# A nanobody interface on tropinone reductase I

## The starting design and its site

The target is tropinone reductase I from Phaseoleae, and the sequence used may be only part of the protein. The binder is a 126-residue nanobody. All structures and outcomes here come from computational prediction, with nothing measured in a laboratory.

Target sequence: MAETKLSCFKDKRWSLHGMTALVTGGTRGIGHAIAEELAEFGAAVHVCARKQQDIDRCLEEWNNKGLRITGSVCDVQSHDQRKKLMENVAFIFQGKLNILV

Starting design: EVQLQASGGGLVQAGGSLRLSCAASGRISSIYPYAWFRQAPGKEREFVTAINWNGGSTSYTDSVKGRFTISRDNAKNTVYLEMNSLKPEDTAVYYCATGFKYYSGGFREASAYKYWGQGTQVTVSS

Predicted structure:
Amino acid sequence: MAETKLSCFKDKRWSLHGMTALVTGGTRGIGHAIAEELAEFGAAVHVCARKQQDIDRCLEEWNNKGLRITGSVCDVQSHDQRKKLMENVAFIFQGKLNILV
Amino acid sequence: EVQLQASGGGLVQAGGSLRLSCAASGRISSIYPYAWFRQAPGKEREFVTAINWNGGSTSYTDSVKGRFTISRDNAKNTVYLEMNSLKPEDTAVYYCATGFKYYSGGFREASAYKYWGQGTQVTVSS
């Protein structure tokens, strides 16, 4: 009876349109899945990871799916790189970061 | 395949105005910021201004603040640069850029942008 109604609810009830997200470690594993799911719900997403080639691969994949995701290289253990990441995120999202993963 | 076409340059007297356009085509995420850079003869390409995806964040280099205005029309995939009170020092080839996707630099760095237009010449005579 109530089979497969979840995707309809995702389209109407759980829209993240207007929300912004930063996903650290977003090119592999759980981070990749979270970034993709948030963007599929309509959020604007920025991912970061340490390897440029992983960023490039994921962004090409996500762009081919039409997902609104940007990305940058950041070792989050580096203070300077975290500072630069937050400057870029603040610019992209107009200082509105709703979701941090 | 992403292409950026900058246009609207020309020759203008000091104090005059120009409006540059940068039309984007191809598969470009609407979340990407756009930037204008310029390169005067014998100088390195320098940051002029940038705008985020919805126009809510803008940044300008100090020498153009109050004179230049960046805007974007997402329905047309086009970014504009309105230049007022032009000075001979503004003479340069102006380039638009987008595709912000890496790295340790920031949005004011040319290296942060993947896609570039071929440029449009702006010449300001005294």
């Amino acid at each position: 009876m109530a089979e497969t109604k979840l995707s309809c609810f995702k389209d109407k009830r759980w829209s993240l349109h207007g929300m912004t997200a930063l996903v650290t470690g977003g090119t592999r594993g759980i981070g990749h899945a979270i970034a993709e799911e948030l963007a599929e719900f309509g959020a604007a997403v920025h991912v970061c990871a340490r390897k440029q080639q992983d960023i490039d691969r994921c962004l090409e994949e996500w762009n081919n799916k039409g997902l609104r995701i940007t990305g940058s290289v950041c070792d989050v253990q580096s203070h300077d790189q975290r500072k630069k990441l937050m400057e870029n995120v603040a610019f992209i999202f107009q200082g509105k970061l709703n979701i941090l993963v | 395949e992403v292409q950026l076409q900058a246009s609207g340059g020309g020759l203008v007297q000091a104090g005059g105005s120009l409006r540059l356009s940068c039309a984007a085509s191809g598969r470009i995420s609407s979340i990407y910021p756009y930037a204008w850079f310029r390169q005067a003869p014998g100088k390195e390409r320098e940051f002029v201004t940038a705008i985020n995806w919805n126009g809510g964040s803008t940044s300008y280099t100090d020498s153009v603040k109050g004179r230049f205005t960046i805007s974007r029309d997402n329905a047309k995939n086009t970014v504009y640069l309105e230049m007022n009170s032009l000075k001979p020092e503004d003479t340069a080839v102006y380039y638009c850029a987008t595709g912000f996707k890496y790295y340790s630099g920031g949005f004011r760095e040319a290296s942060a942008y993947k896609y570039w237009g071929q440029g449009t010449q702006v010449t300001v005579s005294s």

Numbering runs sequentially along each chain and follows no antibody scheme.

All three binder loops meet the target. In CDR1, Arg27 hydrogen bonds to target Asn63 and Asn64, while Ile31 and Tyr32 lie against the strand carrying target Thr70. CDR2 covers target Phe91 and Ile92 at the end of a helix and reaches Gln94 just beyond it. CDR3 spans two target helices, with Lys101 and Tyr102 at the one bearing Gln52 and Asp56, and Phe100 and Phe107 at the one bearing Phe91.

Each design is made from the incumbent, the best design so far, and compared with it.

## CDR2 and CDR3 around target Phe91 and Gln52

The first design is S57Q+F107Y. In CDR2, Ser57 rests on target Phe91 and hydrogen bonds to the backbone of Phe91 and Gln94. In CDR3, Phe107 also lies on target Phe91, and its backbone bonds to Asn88.

In summary, S57Q+F107Y is a neutral change in predicted binding, and the incumbent stays. Tyr107 keeps the phenylalanine's contacts. Gln57 leans on target Phe91 and Gln94 without the serine's hydrogen bonds, while binder Asn54 gains a bond to Gln94 and binder Tyr102 gains one to target Ser72. Gains and losses may roughly cancel.

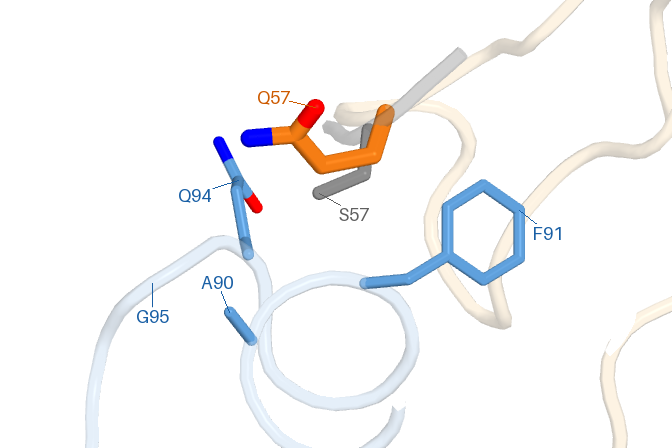
S57Q near target Ala90, Phe91 and Gln94, with the old side chain in gray, the new one in orange and target residues in blue. Only one of the repeated predictions is pictured each time, with dashes for its possible hydrogen bonds; a bond that most other predictions lack is treated as absent in the text.

G106R replaces a CDR3 glycine that only grazes target Asn88. The variant shows reduced predicted binding and is dropped. It has no reliable pose, so the contacts offer no explanation. Losing glycine's backbone freedom may be costly in this version of the loop.

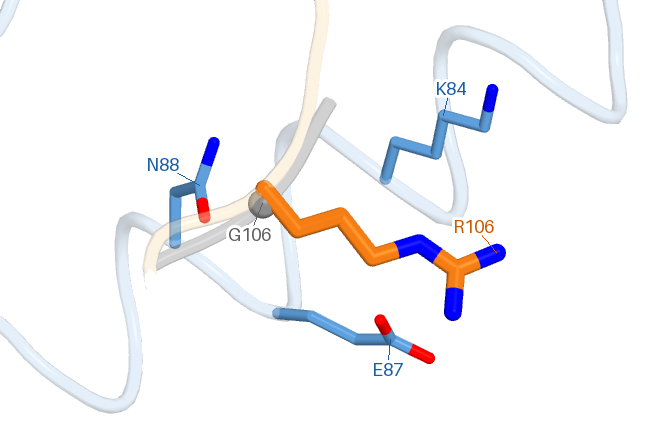
G106R beside target Lys84, Glu87 and Asn88.

Y102V changes the CDR3 tyrosine that rests against target Gln52. Predicted engagement improves, and this design becomes the incumbent. Val102 packs against target Ser72 and forms backbone-to-backbone hydrogen bonds with Gly71 and Val73, as a β-strand does with its neighbor. Valine is compact and favors an extended backbone, which probably lets the loop pair with the target's strand.

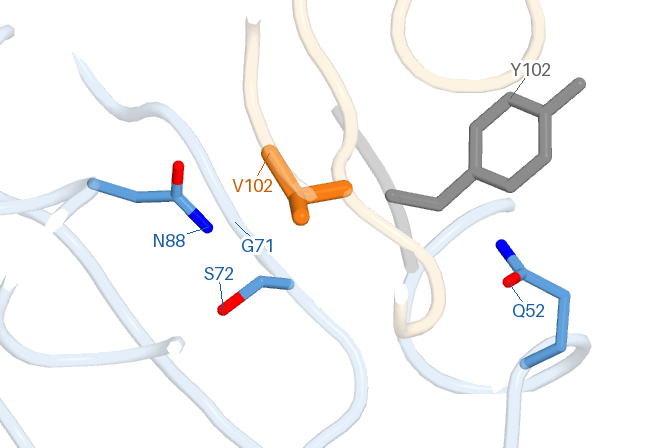
Y102V with target Gln52, Gly71, Ser72 and Asn88.

F107L exchanges the binder ring lying on target Phe91 for an aliphatic side chain. The takeaway is that predicted binding deteriorates, so Phe107 stays. Leu107 still touches Phe91 and keeps the backbone bond to target Asn88, but binder Pro33 loses contact with Phe91 and binder Ser57 loses its bond to target Gln94. A broad aromatic face probably fills this spot better and supports the neighboring packing.

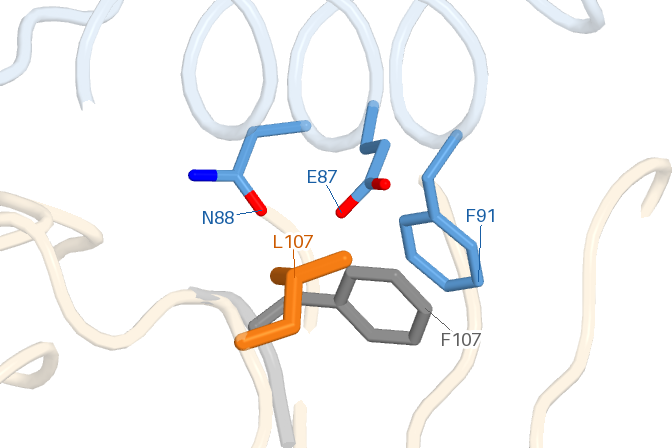
F107L with target Glu87, Asn88 and Phe91.

G56S+F107Y alters a CDR2 glycine that brushes target Gln94, along with the same CDR3 ring on target Phe91. Judged against the incumbent, the modelled hold is neither firmer nor looser, and neither mutation is kept. Ser56 hydrogen bonds to Gln94 while binder Ser57 gives up its bond to that residue's backbone, apparently an even trade. Tyr107 again reproduces the phenylalanine's contacts, consistent with a preference for a ring.

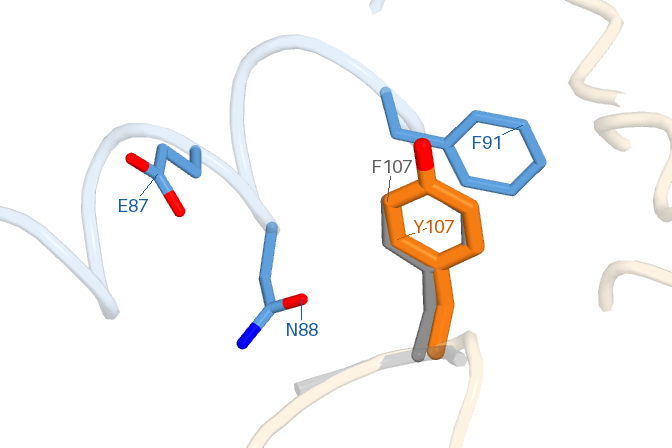
F107Y with target Glu87, Asn88 and Phe91.

A50G removes the CDR2 methyl group that touches target Phe91. It amounts to a neutral change in the prediction, and Ala50 is retained. Gly50 hardly reaches Phe91, and binder Asn52 loses both its packing and its hydrogen bond there. These contacts seem individually dispensable, perhaps because other binder residues still cover the ring.

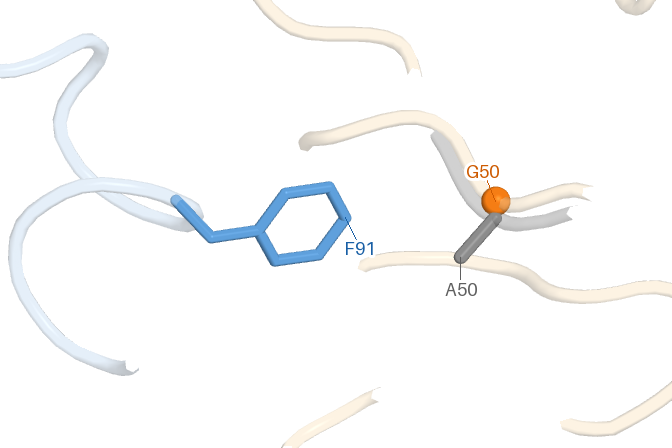
A50G next to target Phe91.

V102H replaces the binder valine that sits on target Ser72 and pairs with the backbone of Gly71 and Val73. The variant shows weaker predicted binding and is set aside. No dependable pose emerges. Histidine, like the original tyrosine, carries a ring and lacks valine's β-branch, so it plausibly suits the close strand pairing less well.

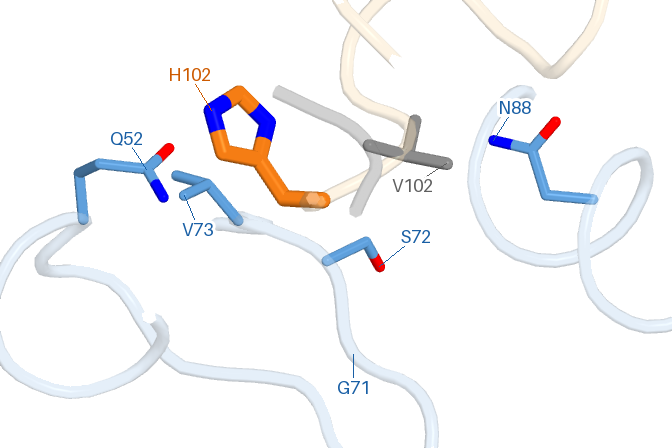
V102H laid onto the earlier design's pose, with target Gln52, Gly71, Ser72, Val73 and Asn88.

## CDR1 and the margins of CDR2 and CDR3

I31V shortens the CDR1 isoleucine that contacts target Ala44, Arg68, Thr70 and Ile92. Predicted engagement is comparable to the incumbent's, so Ile31 remains. Val31 holds on to target Arg68 alone, suggesting that the isoleucine's longer reach adds little.

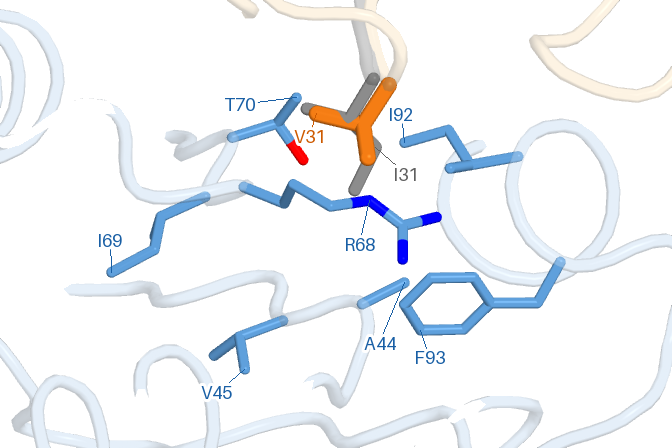
I31V among target Ala44, Arg68, Ile69, Thr70 and Ile92.

G105A adds a methyl group to a CDR3 glycine in faint contact with target Lys84. The upshot is that predicted binding deteriorates, and the glycine stays. The variant's placement is uncertain. With so little direct contact to lose, the cause may be internal: the loop could need a backbone conformation that alanine disfavors.

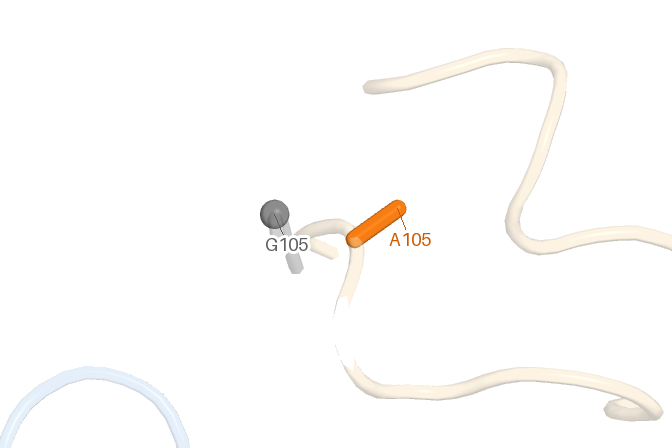
G105A, with no target residue close enough to be drawn.

I51Y enlarges a CDR2 residue that scarcely meets target Phe91. Against the incumbent, the predicted hold is looser, and the mutation is discarded. There is no trustworthy pose to inspect. This position usually faces into a nanobody's own fold, where a bulky ring could disturb the base of CDR2.

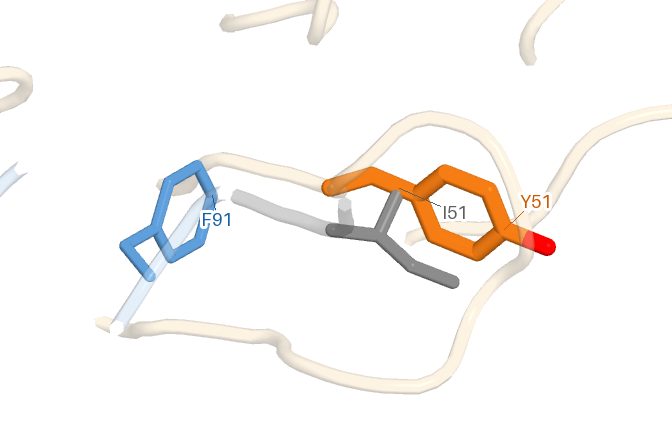
I51Y near target Phe91.

Y103W+G106A changes two CDR3 residues, a tyrosine that lies on target Gln52 and the glycine that skims target Asn88. The result is a large predicted setback, and the incumbent stands. The complex cannot be modelled with confidence. The larger ring might crowd the Gln52 helix, or alanine might restrict the loop, but their effects cannot be separated.

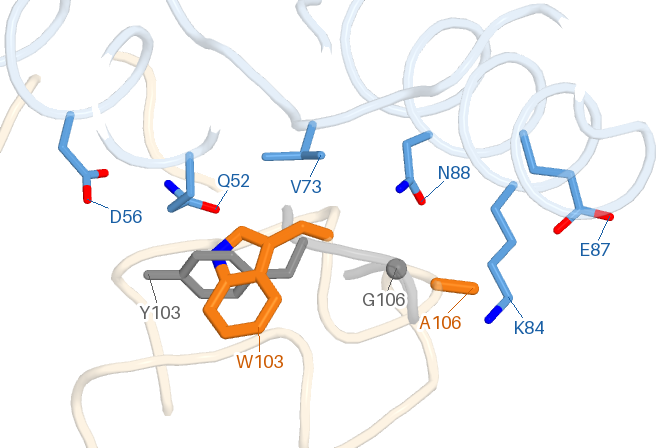
Y103W+G106A with target Gln52, Asp56, Val73, Lys84, Glu87 and Asn88.

## The target's Asp56, Arg68 and Phe91 surfaces

K101R swaps one positive side chain for another in CDR3, where Lys101 forms a salt bridge with target Asp56. The variant shows greatly improved predicted binding and becomes the incumbent, carrying Val102 with it. The salt bridge is not retained. Arg101 instead lies against target Leu59, and binder Tyr103 gains contact with Asp56. Arginine's longer reach and flat guanidinium group may seat the loop better on this helix, although the contacts only partly explain so large a gain.

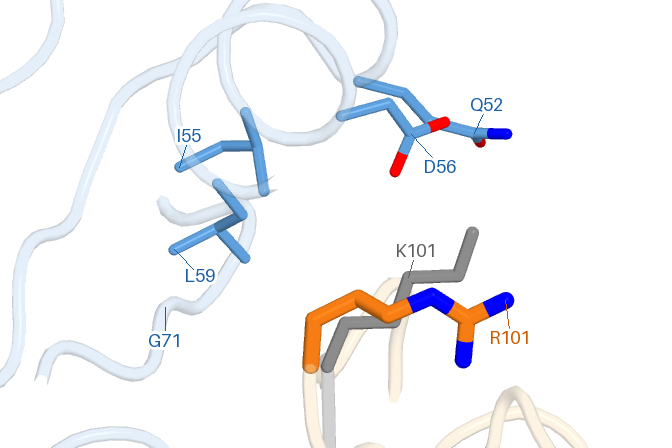
K101R with target Gln52, Ile55, Asp56, Leu59 and Gly71.

I31T puts a polar residue in place of the CDR1 isoleucine, which now touches target Ala44 and Arg68. Predicted engagement is reduced, and Ile31 is kept. Thr31 contacts only Arg68, just as valine did without penalty in an earlier background. Since the two are similar in shape, the likely problem is a hydroxyl where a nonpolar group fits better.

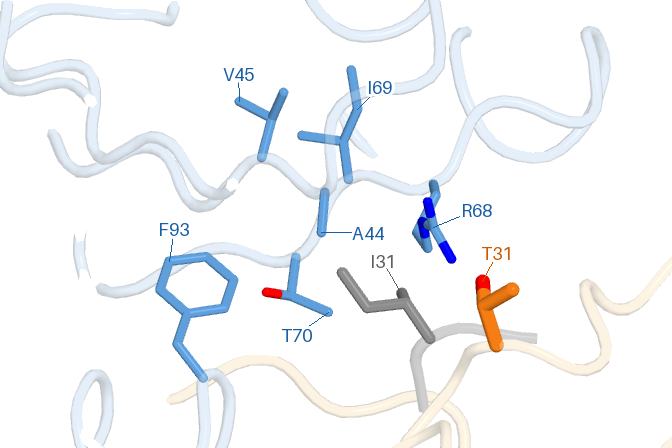
I31T among target Ala44, Val45, Arg68, Ile69 and Thr70.

S57Y+G106R combines a CDR2 and a CDR3 mutation. Ser57 touches target Phe91 and bonds to its backbone, while Gly106 has only glancing contact with target Asn88. The takeaway is that predicted binding improves, and both mutations pass into the new incumbent.

Tyr57 spreads over target Ala90, Phe91 and Gln94. Arg106 forms a salt bridge with target Glu87 and also lies against Lys84, despite their like charge. Elsewhere, binder Ile31, Pro33 and Phe100 gain packing on target Ile69, Ile92 and His46 respectively, while binder Asn52 loses its bond to Ile92. Neither mutation can take the credit alone. G106R by itself was unfavorable in the starting design, so either Tyr57 outweighs its cost or the new context, which includes Arg101 and Val102, accommodates it.

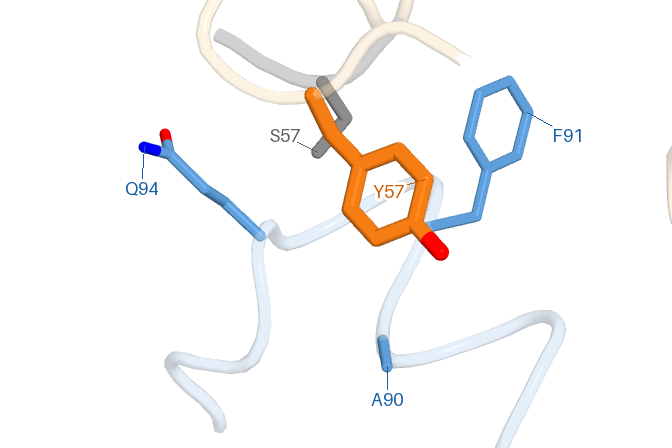
S57Y against target Ala90, Phe91 and Gln94.

Y115K changes a tyrosine at the end of CDR3 that has no consistent contact with the target. Compared with the incumbent, the predicted hold is far looser, and Tyr115 stays. The pose becomes unreliable, and lost target contacts cannot account for this. The ring may brace the long CDR3 against the nanobody body in a way lysine cannot.

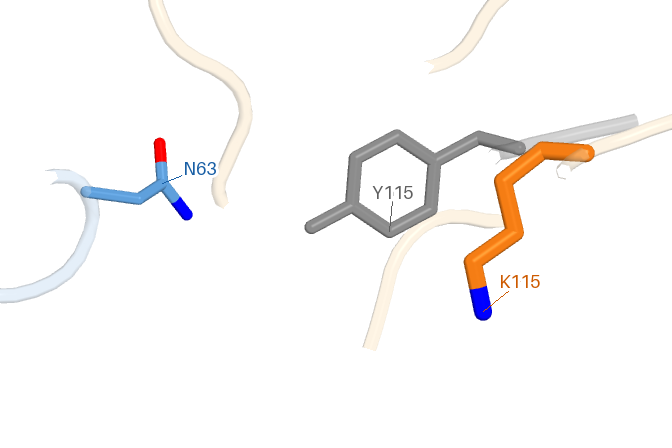
Y115K with target Asn63.

I51L substitutes an isomer for the CDR2 isoleucine at the fringe of target Phe91. In sum, it is a neutral change in predicted binding and is not adopted. Leu51 makes the same marginal contact. Alongside the tyrosine result, this suggests that the position suits a medium-sized aliphatic side chain, probably for the binder's own packing.

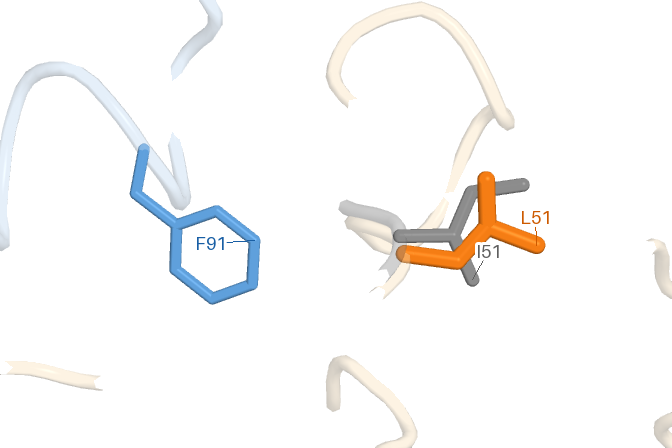
I51L near target Phe91.

## What the target wants from a binder

The best design overall is S57Y+K101R+Y102V+G106R. Its interface is modelled with confidence, and its predicted binding is far better than the starting design's.

Final design: EVQLQASGGGLVQAGGSLRLSCAASGRISSIYPYAWFRQAPGKEREFVTAINWNGGYTSYTDSVKGRFTISRDNAKNTVYLEMNSLKPEDTAVYYCATGFRVYSGRFREASAYKYWGQGTQVTVSS

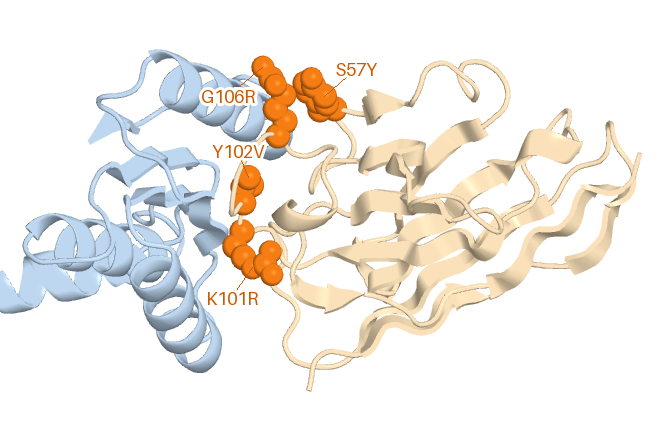
The whole final complex, with the target in pale blue, the binder in pale orange and the side chains that differ from the start as orange spheres.

The predictions favor a CDR3 that pairs with the target's Gly71 to Val73 strand and packs against both flanking helices. At binder position 102, compact, β-branched valine does better than tyrosine or histidine. At 101, arginine lying on target Leu59 is strongly preferred to lysine paired with Asp56, leaving binder Tyr103 to pack against and hydrogen bond to that aspartate.

Target Phe91 and Ile92 form the main hydrophobic patch, covered by binder Pro33, Asn52, Tyr57, Phe100 and Phe107. Position 107 favors an aromatic ring over leucine. Tyr57 and Arg106, which reaches target Glu87, are supported only as a pair on top of the other CDR3 changes. In CDR1, position 31 favors a nonpolar side chain beside target Arg68, with isoleucine or valine serving and threonine falling short.

Reshuffling hydrogen bonds around target Gln94 brings no predicted gain in these designs. The predictions also argue against the Y103W+G106A pair, and against treating residues with little target contact as free to change. They favor keeping glycine at binder position 105, isoleucine or leucine at 51, and tyrosine at 115, probably because these hold the binding loops in shape.